# Editing an antibody Fv against a DUF2384 protein

A proline sits one residue from the end of the target, a DUF2384 domain-containing protein from Verrucomicrobiales. The starting antibody Fv meets this proline's tail segment and the helices and loops beside it. All structures and outcomes here are computed predictions, and none comes from an experiment.

Target: MNKVREGLSFDEFHAMQEIPGVTEEKMGALLGMSRATLHRRKNTGFLDRAESDRLVRYARVFRTVRDFHRNQETAARWLNSPEMAFNYENPLDYADTEIGAREVEALIWRIENGVPN

Starting Fv: VH: DVQLQESGPSLVKPSQTLSLTCSVTGDSITSGYWSWIRKFPGNRLEYMGYVQSDGNTFYNPSLKSRISITRDTSKNQYYLDLNSVTTEDTATYYCANTSNDYWGQGTLVTVSA VL: DIVLTQSPATLSVTPGNSVSLSCRASQSIFYSLHWYQQKSHESPRLLIKAAFKLQSGIPSRFSGSGSGTDFTLSINSVETEDFGMYFCQQTYSNHVTFGGGTKLEIK

Backbone model:
């Protein structure tokens, strides 16, 4: 009979961190955490609402990319590599906004469907 | 079953406009990407352009000043107009939706005086 | 323009042997490379989408690999119905382009 938590668990943070193969500090920064905030979230075991919303966005993108590559190591490599379609930003950093995340997903969709970019 | 069928002239004179129709049955052109592709003598393929479900178009830059692709959703048809043709435009013309691998049979158009 | 260079231009093979067809892009196109077959007097047929995704109804002896600039179509144990033209196509840019083709013919 614990209260329902609004935020996602830190275990979910770690599960998503593994897909792009980044450090805990990098993943925290992507979610808008300072080092101090990251430390607090590790101790409480839960993210706040804003951090959880960002994690859900990254989870959508990461799963789309992983499913396309059918290989997590290859997916991680692409997420961390410069991509010409994103003005040579890596897809991971490009997905730091909802618009950028949708553009990453759209690129994958176009490739899978043979549609010009 | 989806079918695409090209129709139009088989002979066009230089400087005239080549006009072709693609008639689509079994699917609606209100969704997807509907394209024209041509094959030259010597087996070279060229993607000419497409019209999308919302009416937006993309044209091969080498053809952009001469090409128009339009549609009529009420007839479930889309069209190619290629202006100012020369003998170099002699080719087999295909209508296609390549995302779904739909192709017409192709129609040979010869440009000759 | 993104140029696709296919090699060899012609490949002669005895049925039962395996072959590989090459497509090289002038710049990275990620996985945006598709393979078509065109037999005499037929429309093109899509074999492989997105470099490696075998299309429904295409025999499993066909496979695709590669990413970036170097792509390969492989046919394991060629059959007589496989002879014809093979084209690669990129859709990485709005300016869609095709390779020059490889003719697969009986030796």
């Amino acid at each position: 009979m614990n209260k329902v938590r609004e935020g996602l668990s830190f275990d979910e943070f770690h599960a998503m961190q593994e897909i792009p193969g980044v450090t805990e500090e990098k993943m925290g920064a992507l979610l808008g955490m300072s080092r101090a905030t990251l430390h607090r979230r590790k101790n409480t075991g839960f993210l706040d609402r804003a951090e959880s919303d960002r994690l859900v966005r990254y989870a959508r993108v990461f799963r789309t990319v992983r499913d396309f590559h059918r290989n997590q190591e290859t997916a991680a490599r692409w997420l961390n590599s410069p991509e010409m379609a994103f003005n040579y930003e890596n897809p991971l950093d490009y997905a730091d906004t909802e618009i950028g995340a949708r553009e990453v997903e759209a690129l994958i969709w176009r490739i899978e469907n043979g549609v010009p970019n | 079953d989806v079918q695409l069928q090209e129709s139009g002239p088989s002979l066009v004179k230089p400087s005239q406009t080549l006009s072709l129709t693609c008639s689509v049955t079994g699917d609606s052109i209100t969704s997807g990407y509907w394209s024209w592709i041509r094959k030259f003598p010597g087996n070279r393929l060229e993607y000419m352009g497409y019209v999308q479900s919302d009416g937006n178009t993309f044209y091969n830059p080498s053809l952009k000043s001469r090409i128009s692709i339009t549609r009529d959703t009420s007839k479930n048809q889309y069209y190619l107009d290629l202006n100012s043709v020369t003998t170099e435009d002699t080719a087999t013309y295909y209508c296609a939706n390549t995302s779904n691998d739909y192709w017409g049979q192709g129609t040979l158009v010869t440009v000759s005086a | 323009d993104i140029v696709l260079t296919q090699s060899p231009a012609t490949l002669s093979v005895t049925p039962g042997n395996s072959v590989s067809l090459s497509c090289r892009a002038s710049q990275s196109i990620f996985y945006s490379l598709h393979w078509y077959q065109q037999k005499s007097h037929e429309s093109p047929r899509l074999l492989i989408k997105a470099a490696f995704k075998l299309q429904s109804g295409i025999p499993s002896r066909f496979s695709g690999s590669g990413s970036g600039t170097d792509f390969t179509l492989s046919i394991n144990s060629v059959e007589t119905e496989d002879f014809g033209m093979y084209f690669c196509q990129q859709t990485y840019s709005n300016h869609v382009t095709f390779g020059g083709g490889t003719k697969l013919e009986i030796k």

Binder residues are marked VH or VL and numbered sequentially along each chain; unmarked residues are the target's. Each candidate is compared with its parent, the best design so far.

## VL Phe52Ile/Thr91Gly

Problem: VL Phe52 in CDR-L2 rests on Phe68. VL Thr91 in CDR-L3 touches Gly114 and shares a backbone hydrogen bond with Asn117. What does shrinking both do?

Solution: The edits are predicted to be tolerated, and the parent stays. VL Ile52 meets Arg70, while VL Gly91 only grazes the tail. The pose shifts, and new VH contacts with Trp109, Val115 and Pro116 may offset the losses.

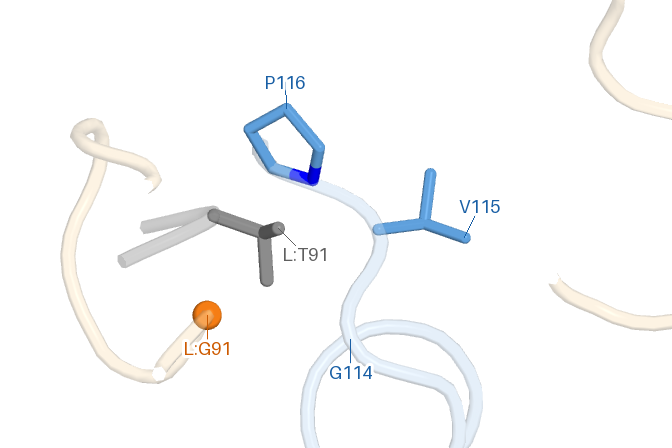
VL Thr91Gly near Gly114, Val115 and Pro116, with the old side chain gray, the new orange and the target blue. Each close-up shows one of several predicted models, with close polar atoms joined by dashes; some don't hold up in repeat predictions, and the text doesn't count them.

## VH Tyr50Lys/Ser99Gly

Problem: VH Tyr50 in CDR-H2 lies against Pro116, and VH Ser99 in CDR-H3 skims Asn113 through Val115. How do lysine and glycine fare?

Solution: This candidate comes out behind in the prediction. No reliable pose emerges, so losing the ring against proline is only a possible cause.

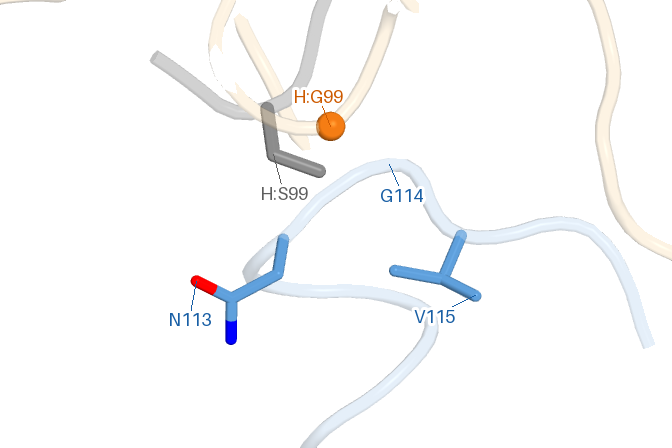
VH Ser99Gly beside Asn113, Gly114 and Val115.

## VL Phe30Ile/Phe52Tyr

Problem: VL Phe30 in CDR-L1 touches Phe68, His69, Trp78, Ile108 and Ile111, and VL Phe52 also touches Phe68. What follows from replacing both?

Solution: The pair is predicted to stabilize the complex and is carried forward. VL Ile30 keeps Phe68, Trp78 and Ile111, VL Tyr52 lies against Arg70, and VL Ser32 gains Ile111. A smaller hydrophobe may fit this patch better, though neither edit is tested alone.

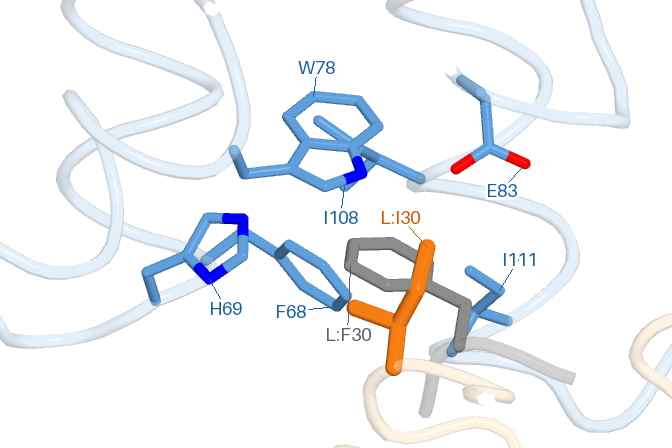
VL Phe30Ile among Phe68, His69, Trp78 and Ile111.

## VL Thr91Ser

Problem: VL Thr91 still contacts Gly114 and Asn117. Does its methyl group matter?

Solution: The edit is predicted to be severely damaging. The model finds no dependable pose. Threonine may help shape the loop against the tail, although glycine's earlier tolerance, in a shifted pose, suggests another arrangement is possible.

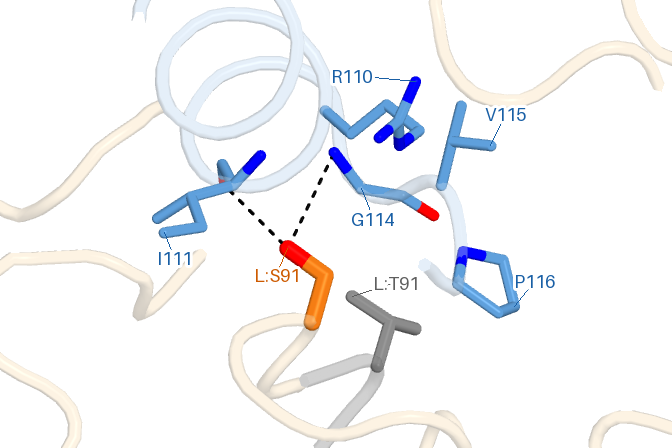
VL Thr91Ser near Ile111, Gly114 and Pro116.

## VH Tyr33Phe and VL Thr91Asp

Problem: VH Tyr33 in CDR-H1 covers Val115 and Pro116, while VL Thr91 adjoins Gly114. What if one loses its hydroxyl and the other becomes acidic?

Solution: The predicted effect is strongly negative, leaving the pose uncertain. Burying a carboxylate beside the tail could be costly, but the VH edit may contribute.

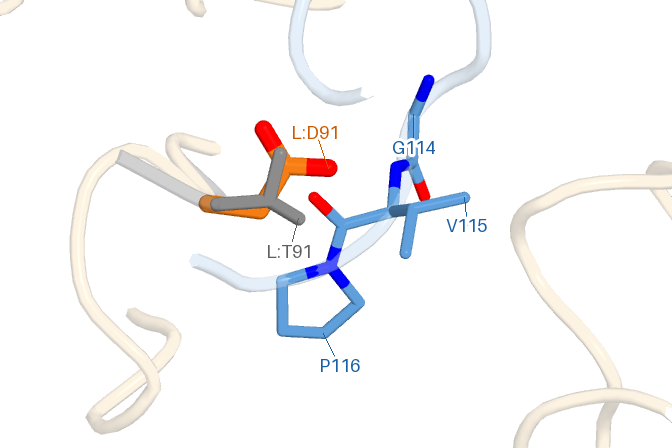
VL Thr91Asp beside Gly114, Val115 and Pro116.

## VL Tyr31Leu

Problem: VL Tyr31 in CDR-L1 contacts Phe68 and His69, hydrogen-bonding to the latter's backbone. How does leucine compare?

Solution: Leucine comes out ahead in the prediction and joins the parent. It touches only Phe68, so a compact nonpolar fit there may be worth more than the hydrogen bond.

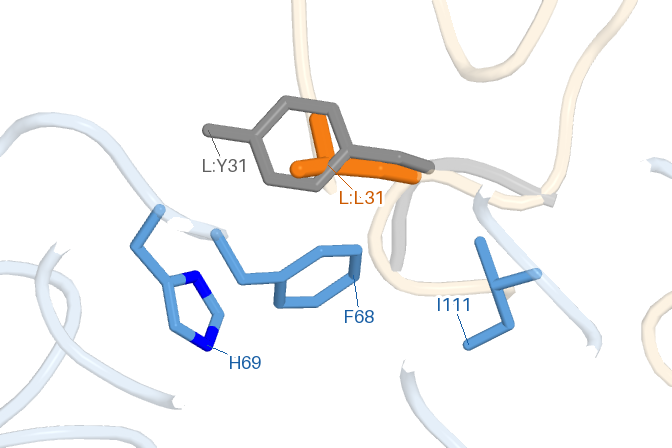
VL Tyr31Leu with Phe68, His69 and Ile111.

## VL Ser32Gly

Problem: VL Ser32 in CDR-L1 leans on Ile111. What happens without its side chain?

Solution: The prediction is essentially unchanged, and serine stays. Glycine scarcely reaches Ile111, but the pose shifts, adding VH contacts with Trp109, Val115 and Pro116 that may compensate.

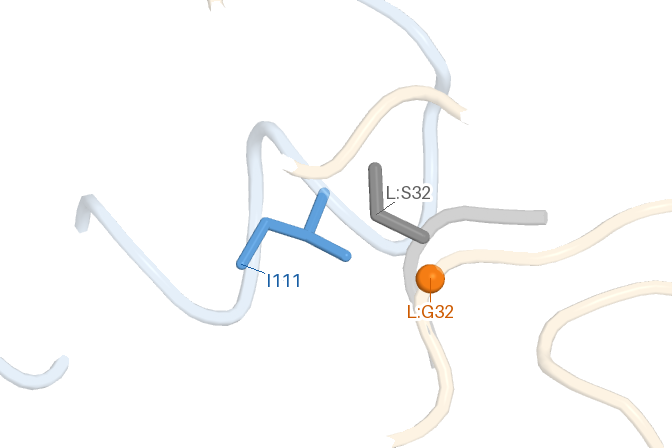
VL Ser32Gly next to Ile111.

## VH Tyr33Met and VL Ser32Ala/Ser93Thr/Asn94Lys

Problem: VH Tyr33 touches Val115 and Pro116, and VL Ser32 touches Ile111. In CDR-L3, VL Ser93 and VL Asn94 brush Pro116 and Asn117. What does changing all four do?

Solution: The set is predicted to be advantageous, giving a new parent. VH Met33 keeps Pro116, VL Ala32 keeps Ile111, and VL Thr93 remains peripheral. VL Lys94 packs against Asn117, which gains another hydrogen bond from the VL Thr91 backbone. Closer engagement of this terminal residue may help, but no edit earns sole credit.

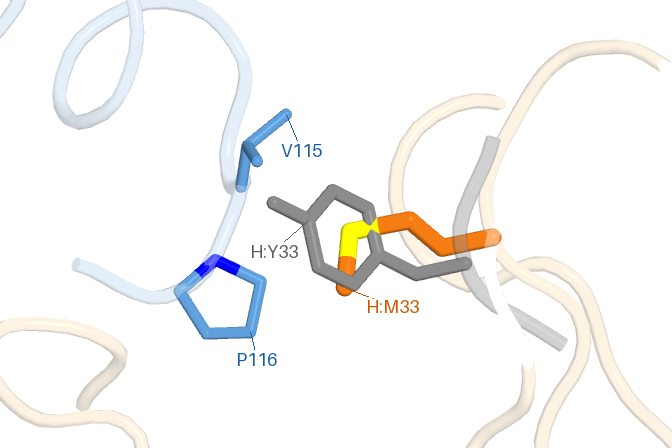
VH Tyr33Met beside Val115 and Pro116.

## VH Tyr50Asp and VL Lys53Phe/Thr91Ser/Tyr92Arg

Problem: VH Tyr50 meets Pro116, VL Lys53 forms a salt bridge with Glu112, and VL Thr91 contacts Gly114 and Asn117. VL Tyr92 hydrogen-bonds to Glu83 and rests on Met84. How does this rearrangement of charges fare?

Solution: It is predicted to destabilize the complex. VL Arg92 pairs with Glu83, but VH Asp50 and VL Phe53 make no lasting contact, and VL Ser91 loses Gly114. The new salt bridge probably cannot repay those losses.

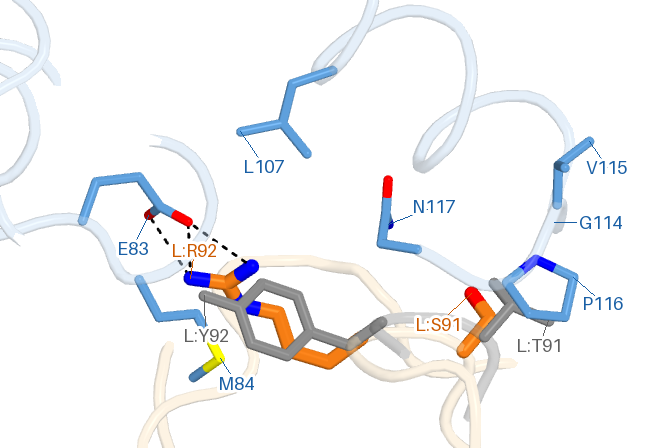
VL Thr91Ser/Tyr92Arg with Glu83, Met84, Gly114 and Asn117.

## VH Tyr50Lys and VL Leu31Phe/Tyr92Arg/Lys94Gly

Problem: VH Tyr50 touches Pro116, VL Leu31 touches Phe68, VL Tyr92 spans Glu83 and Met84, and VL Lys94 meets Asn117. What do these replacements bring?

Solution: The candidate falls far behind in the prediction. VL Arg92 forms a salt bridge with Glu83 and VL Phe31 adds His69, but VH Lys50, VH Met33 and VL Gly94 no longer pack against the tail. That loosening is a plausible cause.

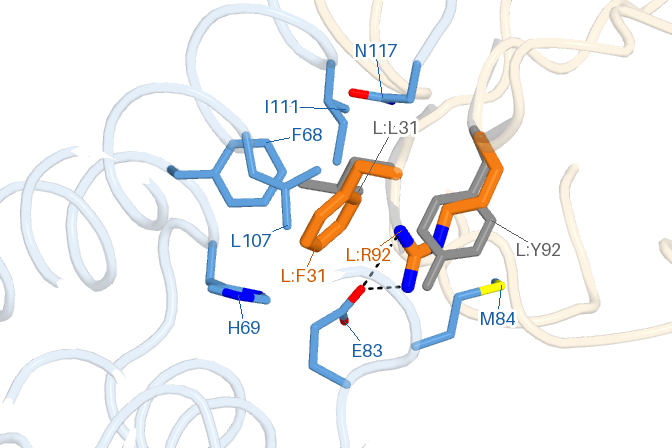
VL Leu31Phe/Tyr92Arg with Phe68, His69, Glu83 and Met84.

## VL Lys94Pro

Problem: VL Lys94 lies along Asn117. What does a rigid, uncharged proline change?

Solution: The predicted effect is neutral, so lysine stays. Proline also contacts Asn117, suggesting that positive charge is dispensable here.

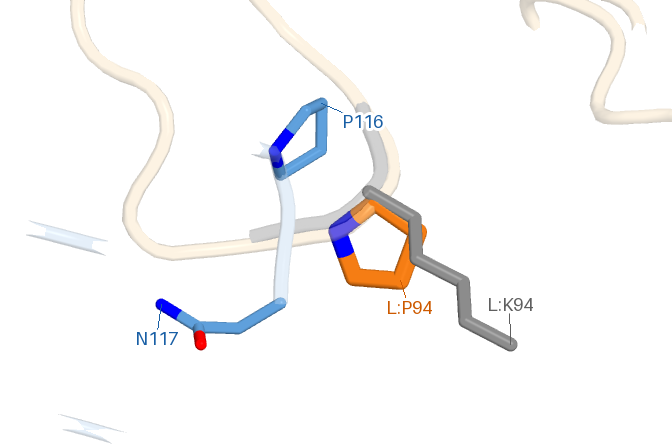
VL Lys94Pro beside Pro116 and Asn117.

## VL Tyr52Glu/Thr93Val

Problem: VL Tyr52 rests on Arg70, while VL Thr93 grazes Met84 and the tail. How do glutamate and valine compare?

Solution: Together they are predicted to be damaging. VL Glu52 forms a salt bridge with Arg70, and VL Val93 stays marginal. An ion pair pays to shed water and may offer less than the ring, though valine could share the blame.

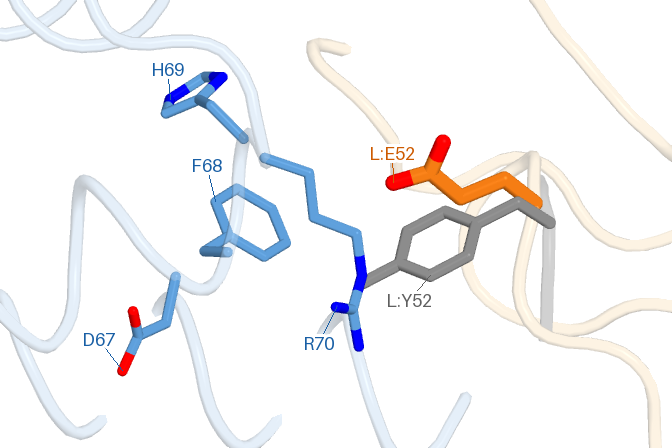
VL Tyr52Glu near Asp67, Phe68 and Arg70.

## VH Ser99Arg and VL Leu31Tyr/Tyr52Gly/Tyr92His

Problem: VH Ser99 skims the tail, VL Leu31 meets Phe68, VL Tyr52 meets Arg70, and VL Tyr92 contacts Glu83 and Met84. What is the net effect of replacing them?

Solution: The predicted effect is negative. VH Arg99 reaches Trp109, Asn113 and Val115, VL Tyr31 regains His69, and VL His92 keeps the Glu83 hydrogen bond. However, VL Gly52 leaves Arg70 and VL Lys53 loses Glu112. These losses, with the reversal of the leucine edit, probably outweigh the gains.

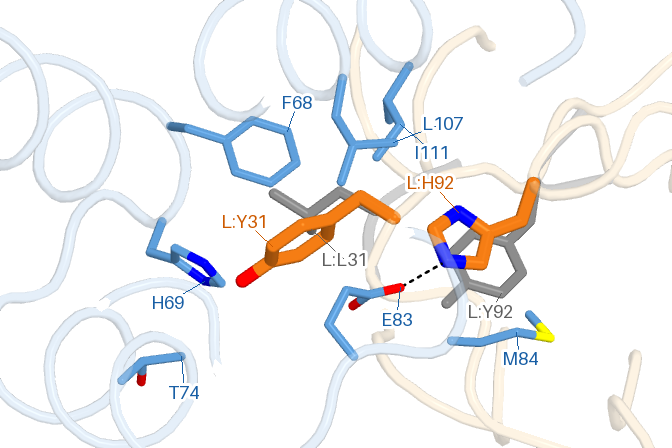
VL Leu31Tyr/Tyr92His with Phe68, His69, Glu83 and Met84.

## VL Ile29Val/Lys94Asn

Problem: VL Ile29 in CDR-L1 has no persistent target contact, and VL Lys94 touches Asn117. What does trimming one and reverting the other do?

Solution: The candidate comes out level in the prediction and is not kept. VL Val29 stays off the target, VL Asn94 only brushes the tail, and the extra VL Thr91 hydrogen bond disappears. Those Asn117 contacts may therefore contribute little.

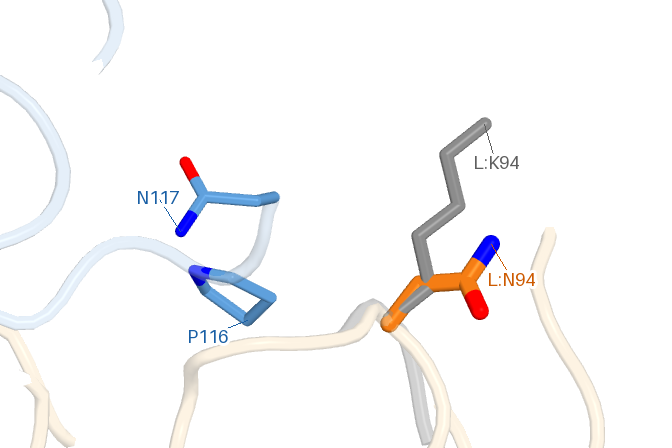
VL Lys94Asn beside Pro116 and Asn117.

## VL Thr91Asn/Val96Lys

Problem: VL Thr91 sits against Gly114, and VL Val96, also in CDR-L3, against Pro116. How do longer, more polar side chains fare?

Solution: They are predicted to destabilize the complex greatly. With no trustworthy pose to inspect, crowding and buried charge are only guesses at the cause.

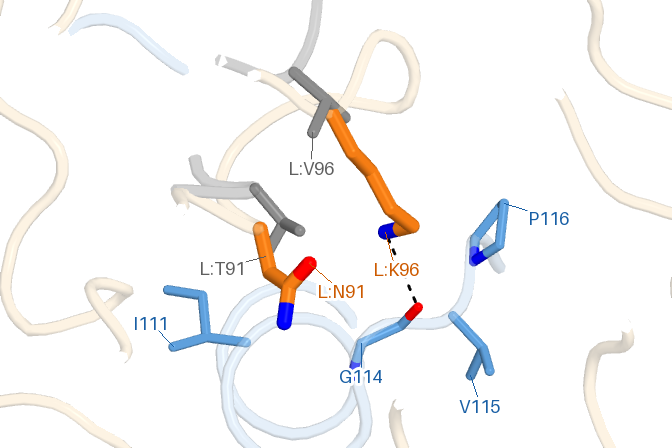
VL Thr91Asn/Val96Lys near Ile111, Gly114 and Pro116.

## VL Leu31Ile

Problem: VL Leu31 presses on Phe68. Does moving its branch point matter?

Solution: Isoleucine comes out behind in the prediction. It still touches Phe68, so the contacts do not explain the difference; branching nearer the backbone may suit the loop less well.

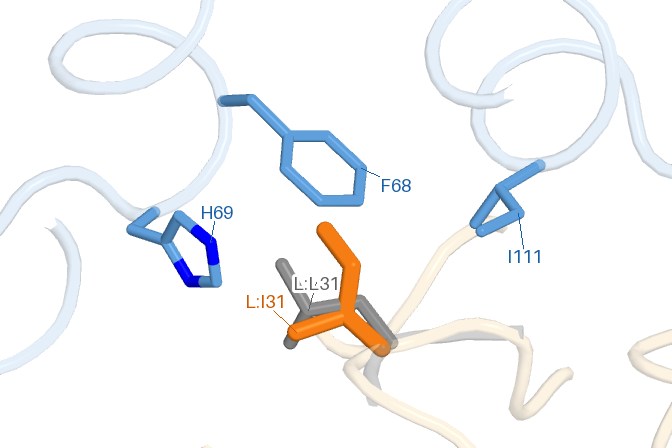
VL Leu31Ile with Phe68, His69 and Ile111.

## What the target wants

The best design carries VH Tyr33Met and VL Phe30Ile/Tyr31Leu/Ser32Ala/Phe52Tyr/Ser93Thr/Asn94Lys. It comes out far ahead of the start in the prediction, with a confidently modelled interface.

Final Fv: VH: DVQLQESGPSLVKPSQTLSLTCSVTGDSITSGMWSWIRKFPGNRLEYMGYVQSDGNTFYNPSLKSRISITRDTSKNQYYLDLNSVTTEDTATYYCANTSNDYWGQGTLVTVSA VL: DIVLTQSPATLSVTPGNSVSLSCRASQSIILALHWYQQKSHESPRLLIKAAYKLQSGIPSRFSGSGSGTDFTLSINSVETEDFGMYFCQQTYTKHVTFGGGTKLEIK

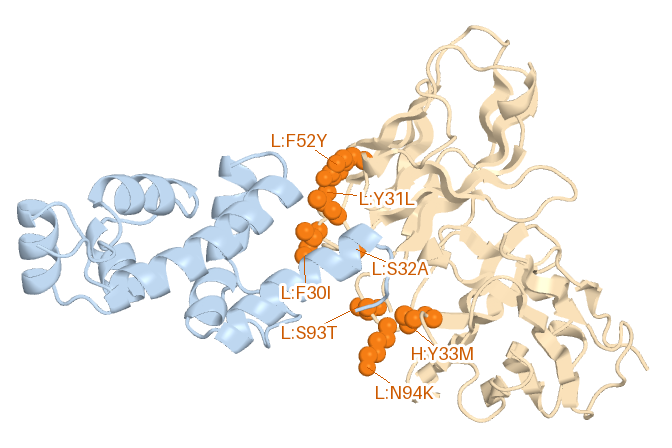
The final complex, with the target pale blue, the binder pale orange and side chains that differ from the start as orange spheres.

Over Phe68, Trp78 and Ile111, the predictions favor compact aliphatic side chains: VL Ile30, VL Leu31 and VL Ala32, of which only the leucine is supported by single edits. Around that patch, they favor VL Tyr52 on Arg70, VL Lys53 paired with Glu112, and VL Tyr92 on Glu83 and Met84.

At the tail, they favor VL Thr91 against Gly114 and Asn117, with uncharged packing around Pro116 from VH Met33, VH Tyr50 and VL Val96. VL position 94 is permissive.

They disfavor serine at VL 91 and tyrosine or isoleucine at VL 31. On the less direct evidence of combined edits, they also disfavor aspartate or asparagine at VL 91, charges at VH 50 or VL 96, and trading a well-placed tyrosine for a salt bridge.